The binder covered a target surface made of a strand with hydrophobic and acidic side chains, a stretch running into a basic helix, and a neighbouring helical patch. The target was a PepSY domain-containing protein from an unclassified Marinobacterium, and the binder was a nanobody.

Target sequence: MPSNAGENLSQREARELLESGHILSLSELHGRHAETFTGKILDLELERKDGKLIYEFEVLGSDGEVREYYIDAASGELLEEKLED

Starting binder: DVQLVESGGGSVQAGGSLRLSCAASGKDIEILYGGWFRQAPGKEREGVAAGFSDSGRTYYADSVKGRFTVSLDNAENTVYLQMNSLKPEDTALYYCAALIVPDDEDSDFRATAYWGQGTQVTVSS

The predicted pose of the binder on its target:
Amino acid sequence: MPSNAGENLSQREARELLESGHILSLSELHGRHAETFTGKILDLELERKDGKLIYEFEVLGSDGEVREYYIDAASGELLEEKLED
Amino acid sequence: DVQLVESGGGSVQAGGSLRLSCAASGKDIEILYGGWFRQAPGKEREGVAAGFSDSGRTYYADSVKGRFTVSLDNAENTVYLQMNSLKPEDTALYYCAALIVPDDEDSDFRATAYWGQGTQVTVSS
């Protein structure tokens, strides 16, 4: 369970966390990870996993590869980058 | 089912202006991030401008700073690009892109990207 896929937060939960300052906004994450976002964002999720709040981005790079990026939603730290498939 | 509908493209003389619009069709949606990309013949697609709904923060390619303005109208679910002082090198097919979530508090927070079909902008010298 703790090591499996996370559990998505609802729109309400995300808004409350953003308004309270517990997680960073999309624009703040973009500012911190501009090089990561040089590609096209295909998908973005907010999930709870292993006691952390995680933003998961799917990004299509200029090389045609899709990568997943896992970013700590509270700190903005990039936790993991991996290729899809 | 969300669709992005672009409008406002066309031909203008150098120094002219155009305003592109990109309306998201669909019920109960919210645009988190909206932007414009362009592709000129023989060149790679490049990001032009983008805006974020949560902060009003905007980003621009160096080549268009001071000339182009992106804006996001959440009430109409529309992304705009005001293009002033147009130059021949701005000639390209302009694509709208948006990262969209359901406007439903009980739905999962999951944003999906949508792309428009593109609108041609031609700037003659």

Numbering is sequential along each chain, not by an antibody scheme. All structures, like all gains, losses and ties in affinity, were computed rather than measured. Each variant was made from the reference, the best design up to that point, and compared with it.

L99V changed a CDR3 leucine that lay against target Ile41 and Leu44. With this swap, predicted affinity fell. Valine kept no stable contact, probably because it was too short to reach this hydrophobic pair.

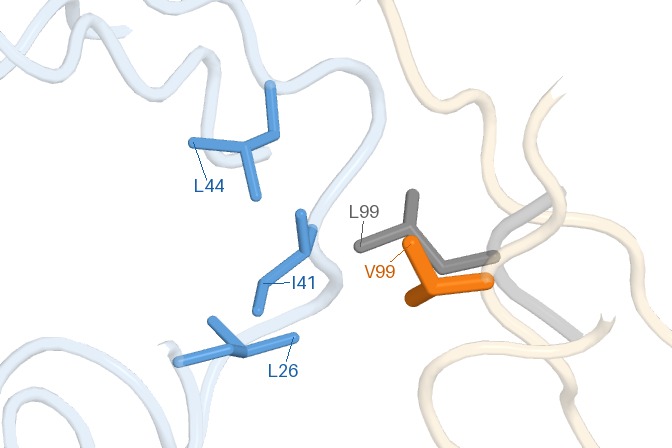
L99V near target Leu26, Ile41 and Leu44, with the old side chain gray, the new one orange and target residues blue. These views use one predicted model apiece and draw its polar contacts as dashes; the text goes by what most predictions agree on, which may be fewer bonds.

In F52V+R57Y+A111M, binder Phe52 had covered target Leu26, Ser27 and His30, Arg57 had touched Ser27, and Ala111 had paired backbones with Leu44. Affinity was expected to decrease sharply. No reliable binding mode emerged, so neither the lost aromatic ring nor the added bulk could be singled out.

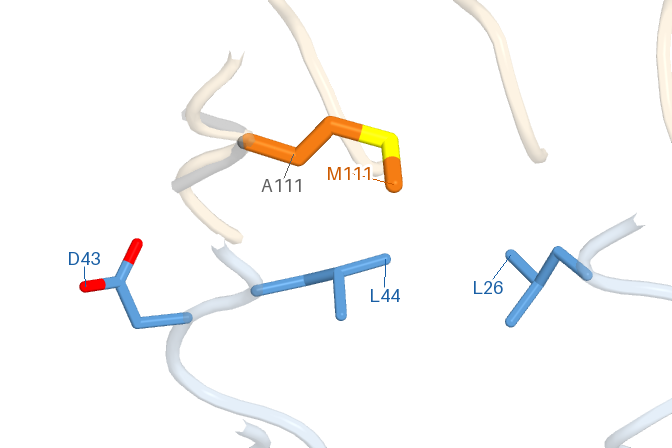
A111M near target Leu26, Asp43 and Leu44.

S55F+Y59L+F109K altered the binder's hydrogen bond to target Ser27, its contact with His30, and Phe109, which nestled among target Gln11, Ala14, Leu44 and Leu46. This variant would be expected to bind far more weakly than the reference. Its placement was uncertain. A charge in the largely hydrophobic Phe109 site was a plausible cause, though not an isolated one.

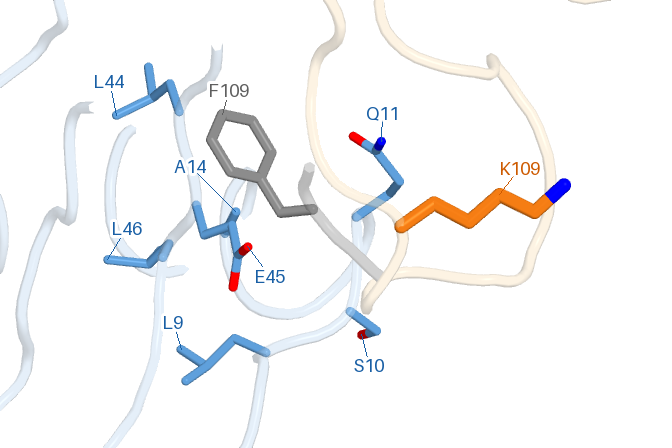
F109K overlaid on the earlier design's pose, near target Gln11, Ala14, Leu44 and Leu46.

L99M+A111S replaced the leucine on target Ile41 and Leu44 and the alanine paired with the Leu44 backbone. Modelled affinity worsened. Methionine kept both partners and reached Asp43, and serine kept the pairing, so the contacts did not explain the loss.

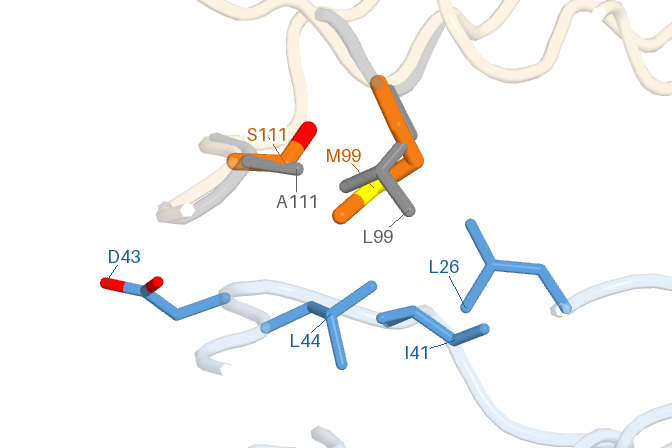
L99M+A111S near target Leu26, Ile41, Asp43 and Leu44.

V101L lengthened a CDR3 side chain resting on target Gln11. Predicted affinity rose, and the variant became the reference. Leucine had the same partner and perhaps covered it more fully.

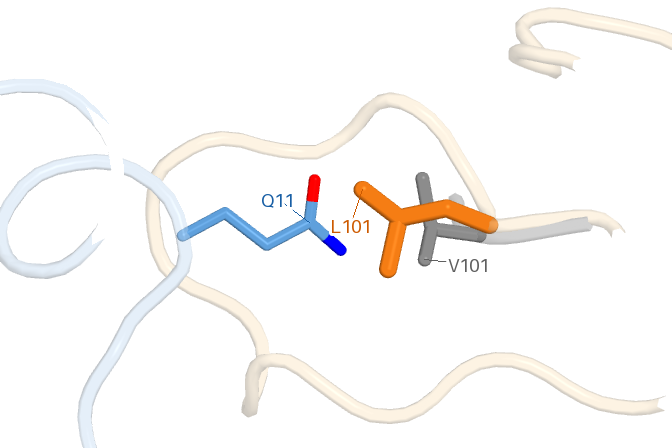
V101L beside target Gln11.

D108S removed an aspartate that touched target Asn8 and made a backbone hydrogen bond to Gln11. Computed affinity stayed put, and the swap was not kept. Serine preserved both interactions, suggesting that the charge was dispensable.

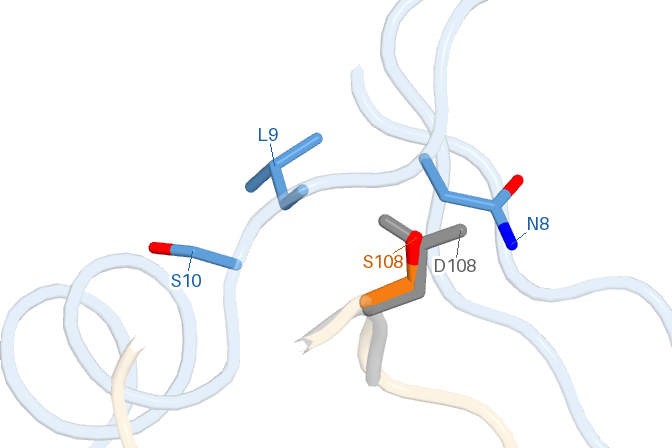
D108S near target Asn8, Leu9 and Ser10.

R57P+L101M+D106N changed an arginine grazing target Ser27 and Glu28, the leucine on Gln11, and an aspartate salt-bridged to Arg12. The variant was expected to bind about as tightly, and the reference stood. Proline grazed Ser27, methionine stayed on Gln11 and asparagine hydrogen-bonded to Arg12, while binder Phe109 lost contact with Leu44. A neutral partner for Arg12 seemed tolerable in this combination.

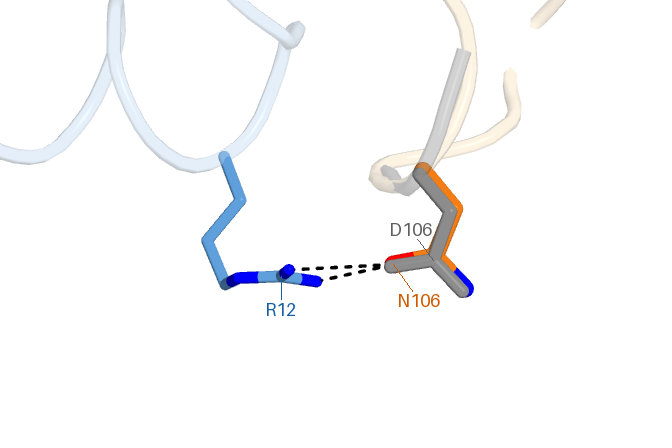
D106N beside target Arg12.

F109Y added a hydroxyl to the ring lying among target Gln11, Ala14, Leu44 and Leu46. Modelled affinity was maintained, and phenylalanine stayed. Tyrosine lost Leu44 but kept the other contacts and the backbone bonds to Leu9 and Leu46, so the site apparently accepted either ring.

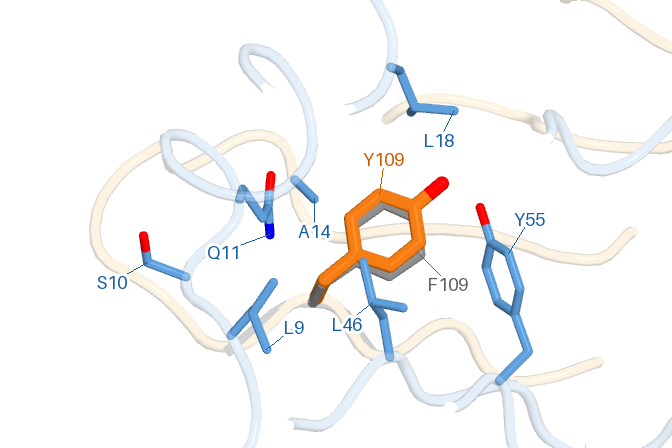
F109Y near target Gln11, Ala14, Leu18, Leu46 and Tyr55.

A111F enlarged the alanine paired with the backbone of target Leu44. With it, predicted affinity fell. The ring reached Leu26 and Leu44, and other contacts formed, but binder Phe52 left Leu26 and Ser27, and Asp54 lost its hydrogen bond to Ser25. The bulk probably displaced CDR2 from its helical patch.

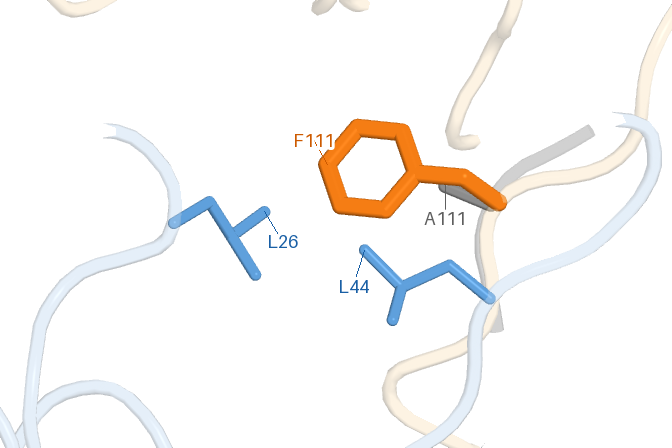
A111F near target Leu26 and Leu44.

L99T+D104L replaced the leucine on target Ile41 and Leu44 and an aspartate with a backbone hydrogen bond to Gln11. Affinity was expected to decrease. Threonine bonded to the Ile41 backbone but gave up the hydrophobic packing, and the new leucine only brushed Gln11. Either loss could have mattered, though the former echoed L99V.

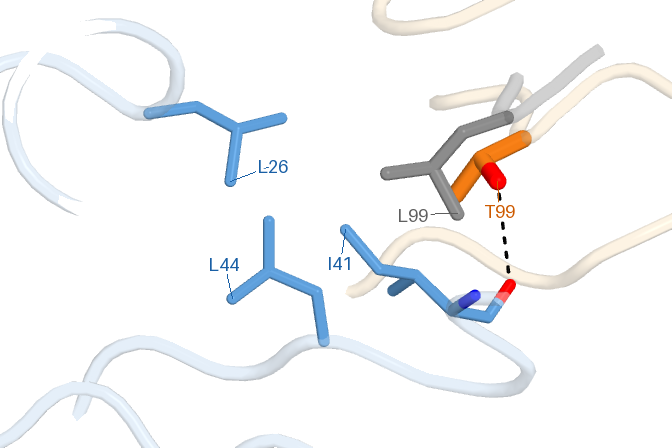
L99T near target Leu26, Ile41 and Leu44.

In Y33I+F52Y+S107G, binder Tyr33 of CDR1 had grazed target Leu26, Phe52 had covered Leu26, Ser27 and His30, and Ser107 had paired backbones with Gln11. The variant was predicted to bind more tightly and became the reference. Tyr52 kept the packing and added a hydrogen bond to His30, Ile33 brushed Ile41, and Gly107 retained the pairing. Binder Leu32 also settled on Leu26, and Arg57 on Ser27. The new bond may have helped, but no swap was tested alone.

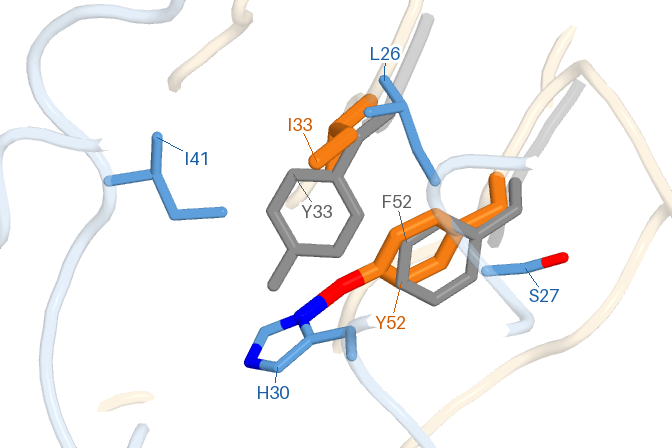
F52Y and Y33I near target Leu26, Ser27, His30 and Ile41.

S55A+L99Y+D108N changed the serine bonded to target Ser27, the leucine on Ile41 and Leu44, and the aspartate by Asn8 and Gln11. Modelled affinity worsened greatly. Alanine made no lasting contact, and tyrosine lay on Ile41 and Leu42, bonding to the Ile41 backbone but leaving Leu44. Binder Phe109 also left Leu44, and Glu105 lost a salt bridge to Arg12. Asparagine kept the old contacts, making the other swaps likelier causes.

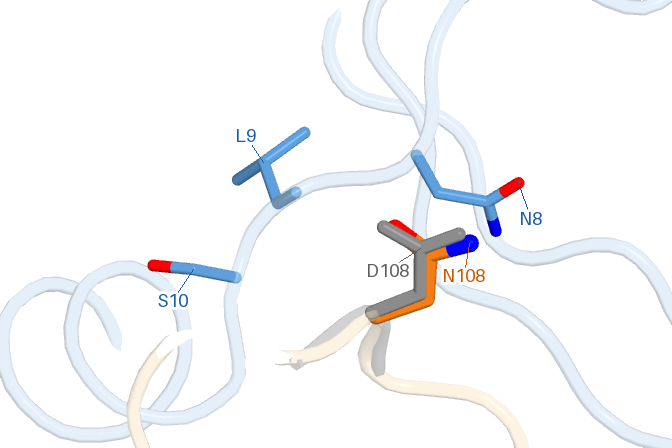
D108N near target Asn8, Leu9 and Ser10.

G107R+F109R replaced the glycine paired with target Gln11 and the ring among Gln11, Ala14, Leu44 and Leu46. Predicted affinity fell steeply, and the complex could not be modelled with confidence. Arginine plausibly suited neither the hydrophobic site nor the vicinity of target Arg12 and Arg15.

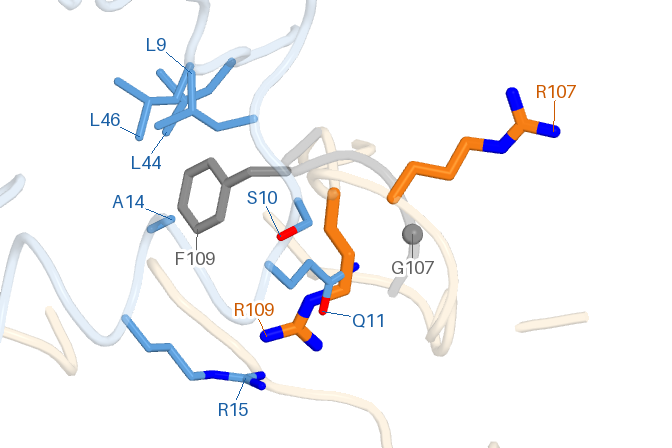
G107R+F109R overlaid on the earlier design's pose, near target Gln11, Ala14, Arg15, Leu44 and Leu46.

Y52T+T112E removed the ring on target Leu26, Ser27 and His30 and a threonine hydrogen-bonded to Asp43. Computed affinity decreased. Thr52 scarcely reached Ser27, and Glu112 put a negative charge beside Asp43. Lost packing and repulsion could both have contributed.

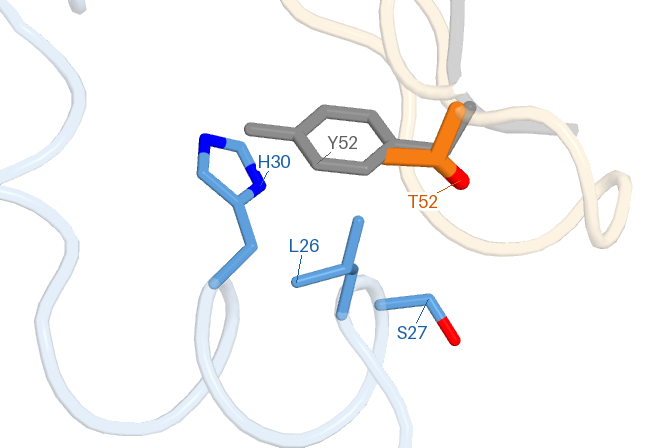
Y52T near target Leu26, Ser27 and His30.

Y59F+D108P changed a CDR2 tyrosine then only skimming target Ser27, His30 and Gly31, and the aspartate by Asn8 and Gln11. The variant was expected to bind more tightly and became the reference. Phenylalanine rested on His30, and proline kept the aspartate's contacts. Binder Arg57 gained a bond to the Ser27 backbone, Glu105 a salt bridge to Arg15, and Trp115 contact with Leu42. Closer packing or a stiffer CDR3 could have been responsible.

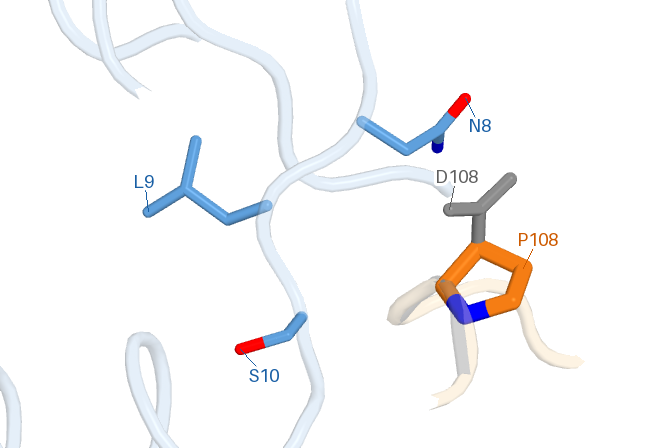
D108P near target Asn8, Leu9 and Ser10.

P102A+E105P replaced a proline with a backbone bond to target Gln11 and a glutamate that paired backbones with Gln11 and Arg12 and salt-bridged Arg15. Modelled affinity held level, and neither swap was kept. These backbone bonds survived, and Pro105 leaned on Arg12, perhaps offsetting the lost salt bridge.

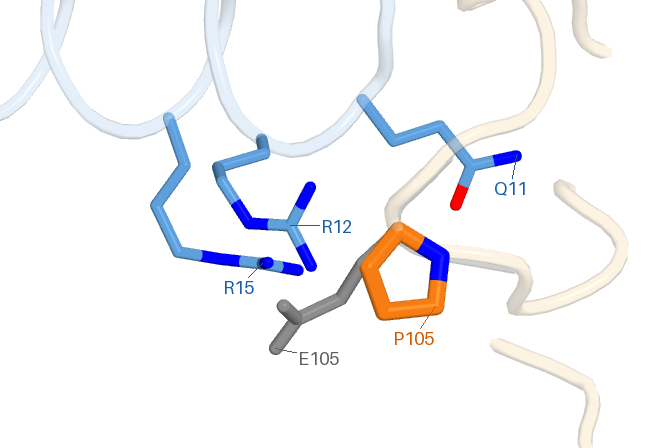
E105P near target Gln11, Arg12 and Arg15.

P102A was then made alone, at the proline bonded through its backbone to target Gln11. Predicted affinity stayed about where it was, as did the reference. Alanine made the same bond, suggesting that the ring contributed little.

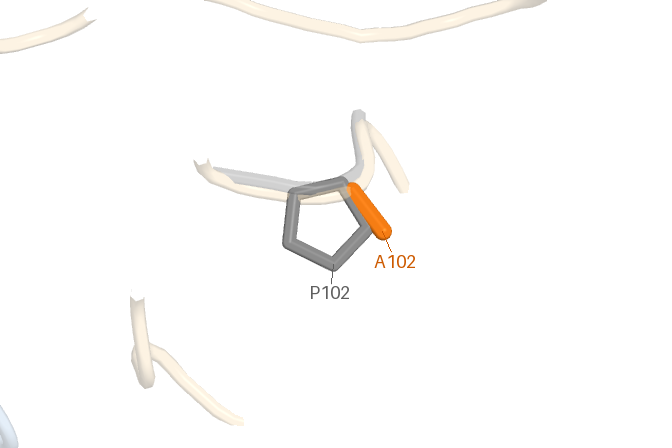
P102A, with no target residue close enough to be drawn.

T112K changed a threonine by then only marginally touching target Leu42 and Asp43. Computed affinity stayed put, and threonine was retained. Lysine remained just as peripheral and formed no salt bridge, while binder Arg110 lost its packing on Asp43. A nearby opposite charge was apparently not enough.

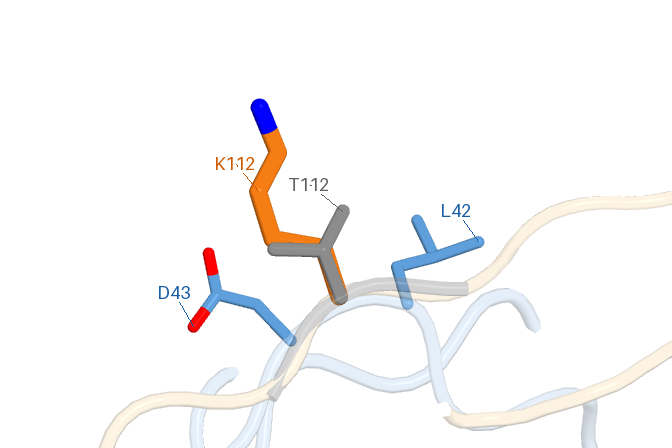
T112K near target Leu42 and Asp43.

I33V+A113Y shortened an isoleucine now lying on target Leu26 and enlarged an alanine that touched Leu42 and paired with its backbone. The variant was expected to bind more weakly. Valine hardly reached Leu26. Tyrosine kept the alanine's contacts and added Ile41, but binder Trp115 lost Leu42. Either a gap or crowding could have caused the decline.

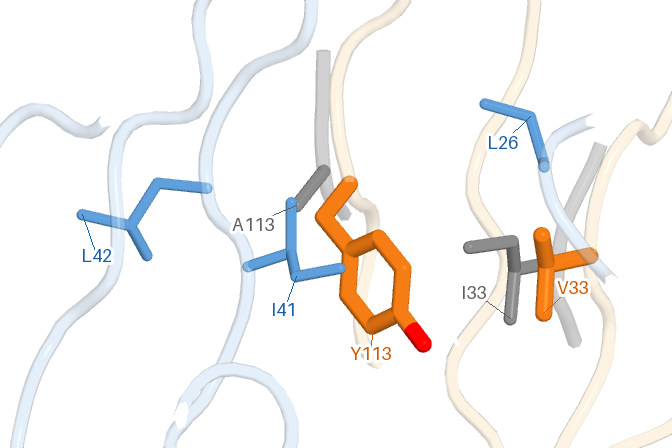
I33V+A113Y near target Leu26, Ile41 and Leu42.

The best design overall carried Y33I+F52Y+Y59F+V101L+S107G+D108P. It had a confidently modelled interface and was predicted to bind far more tightly than the starting binder.

Final binder: DVQLVESGGGSVQAGGSLRLSCAASGKDIEILIGGWFRQAPGKEREGVAAGYSDSGRTFYADSVKGRFTVSLDNAENTVYLQMNSLKPEDTALYYCAALILPDDEDGPFRATAYWGQGTQVTVSS

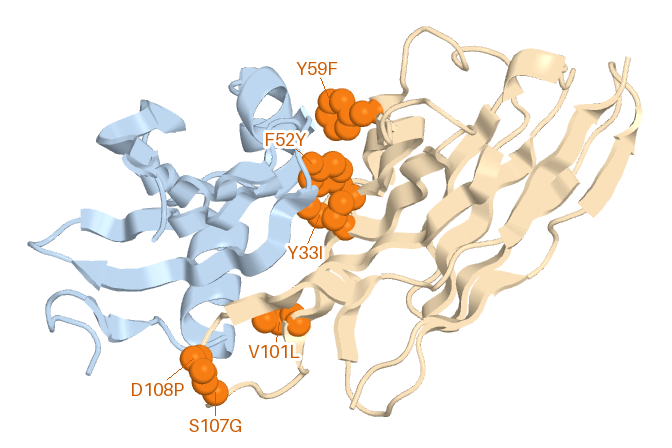
The final complex, with the target pale blue, the binder pale orange and side chains that differ from the start as orange spheres.

The predictions favored a CDR3 that paired backbones with target Leu42, Leu44 and Leu46 along the strand, and with Leu9, Gln11 and Arg12. On the binder, they favored phenylalanine or tyrosine at 109, leucine at 99 against target Ile41 and Leu44, leucine at 101 against Gln11, and small alanines at 111 and 113. Binder Arg110 complemented target Asp43 and Glu45 but was never varied, whereas the acids facing Arg12 and Arg15 were each replaceable within combined swaps. Binder positions 102, 108 and 112 each accepted an alternative.

On the helical patch around target Leu26, Ser27 and His30, the favored combinations had binder Ile33, the aromatic Tyr52 and Phe59, and the hydrogen-bonding Asp54 and Ser55. The predictions argued against shortening Leu99 or enlarging Ala111. With less certainty, because the swaps came in groups, they also disfavored other replacements at 99, a positive charge at 109, a small residue at 52, loss of the hydroxyl at 55, bulk at 113, and an acid beside target Asp43.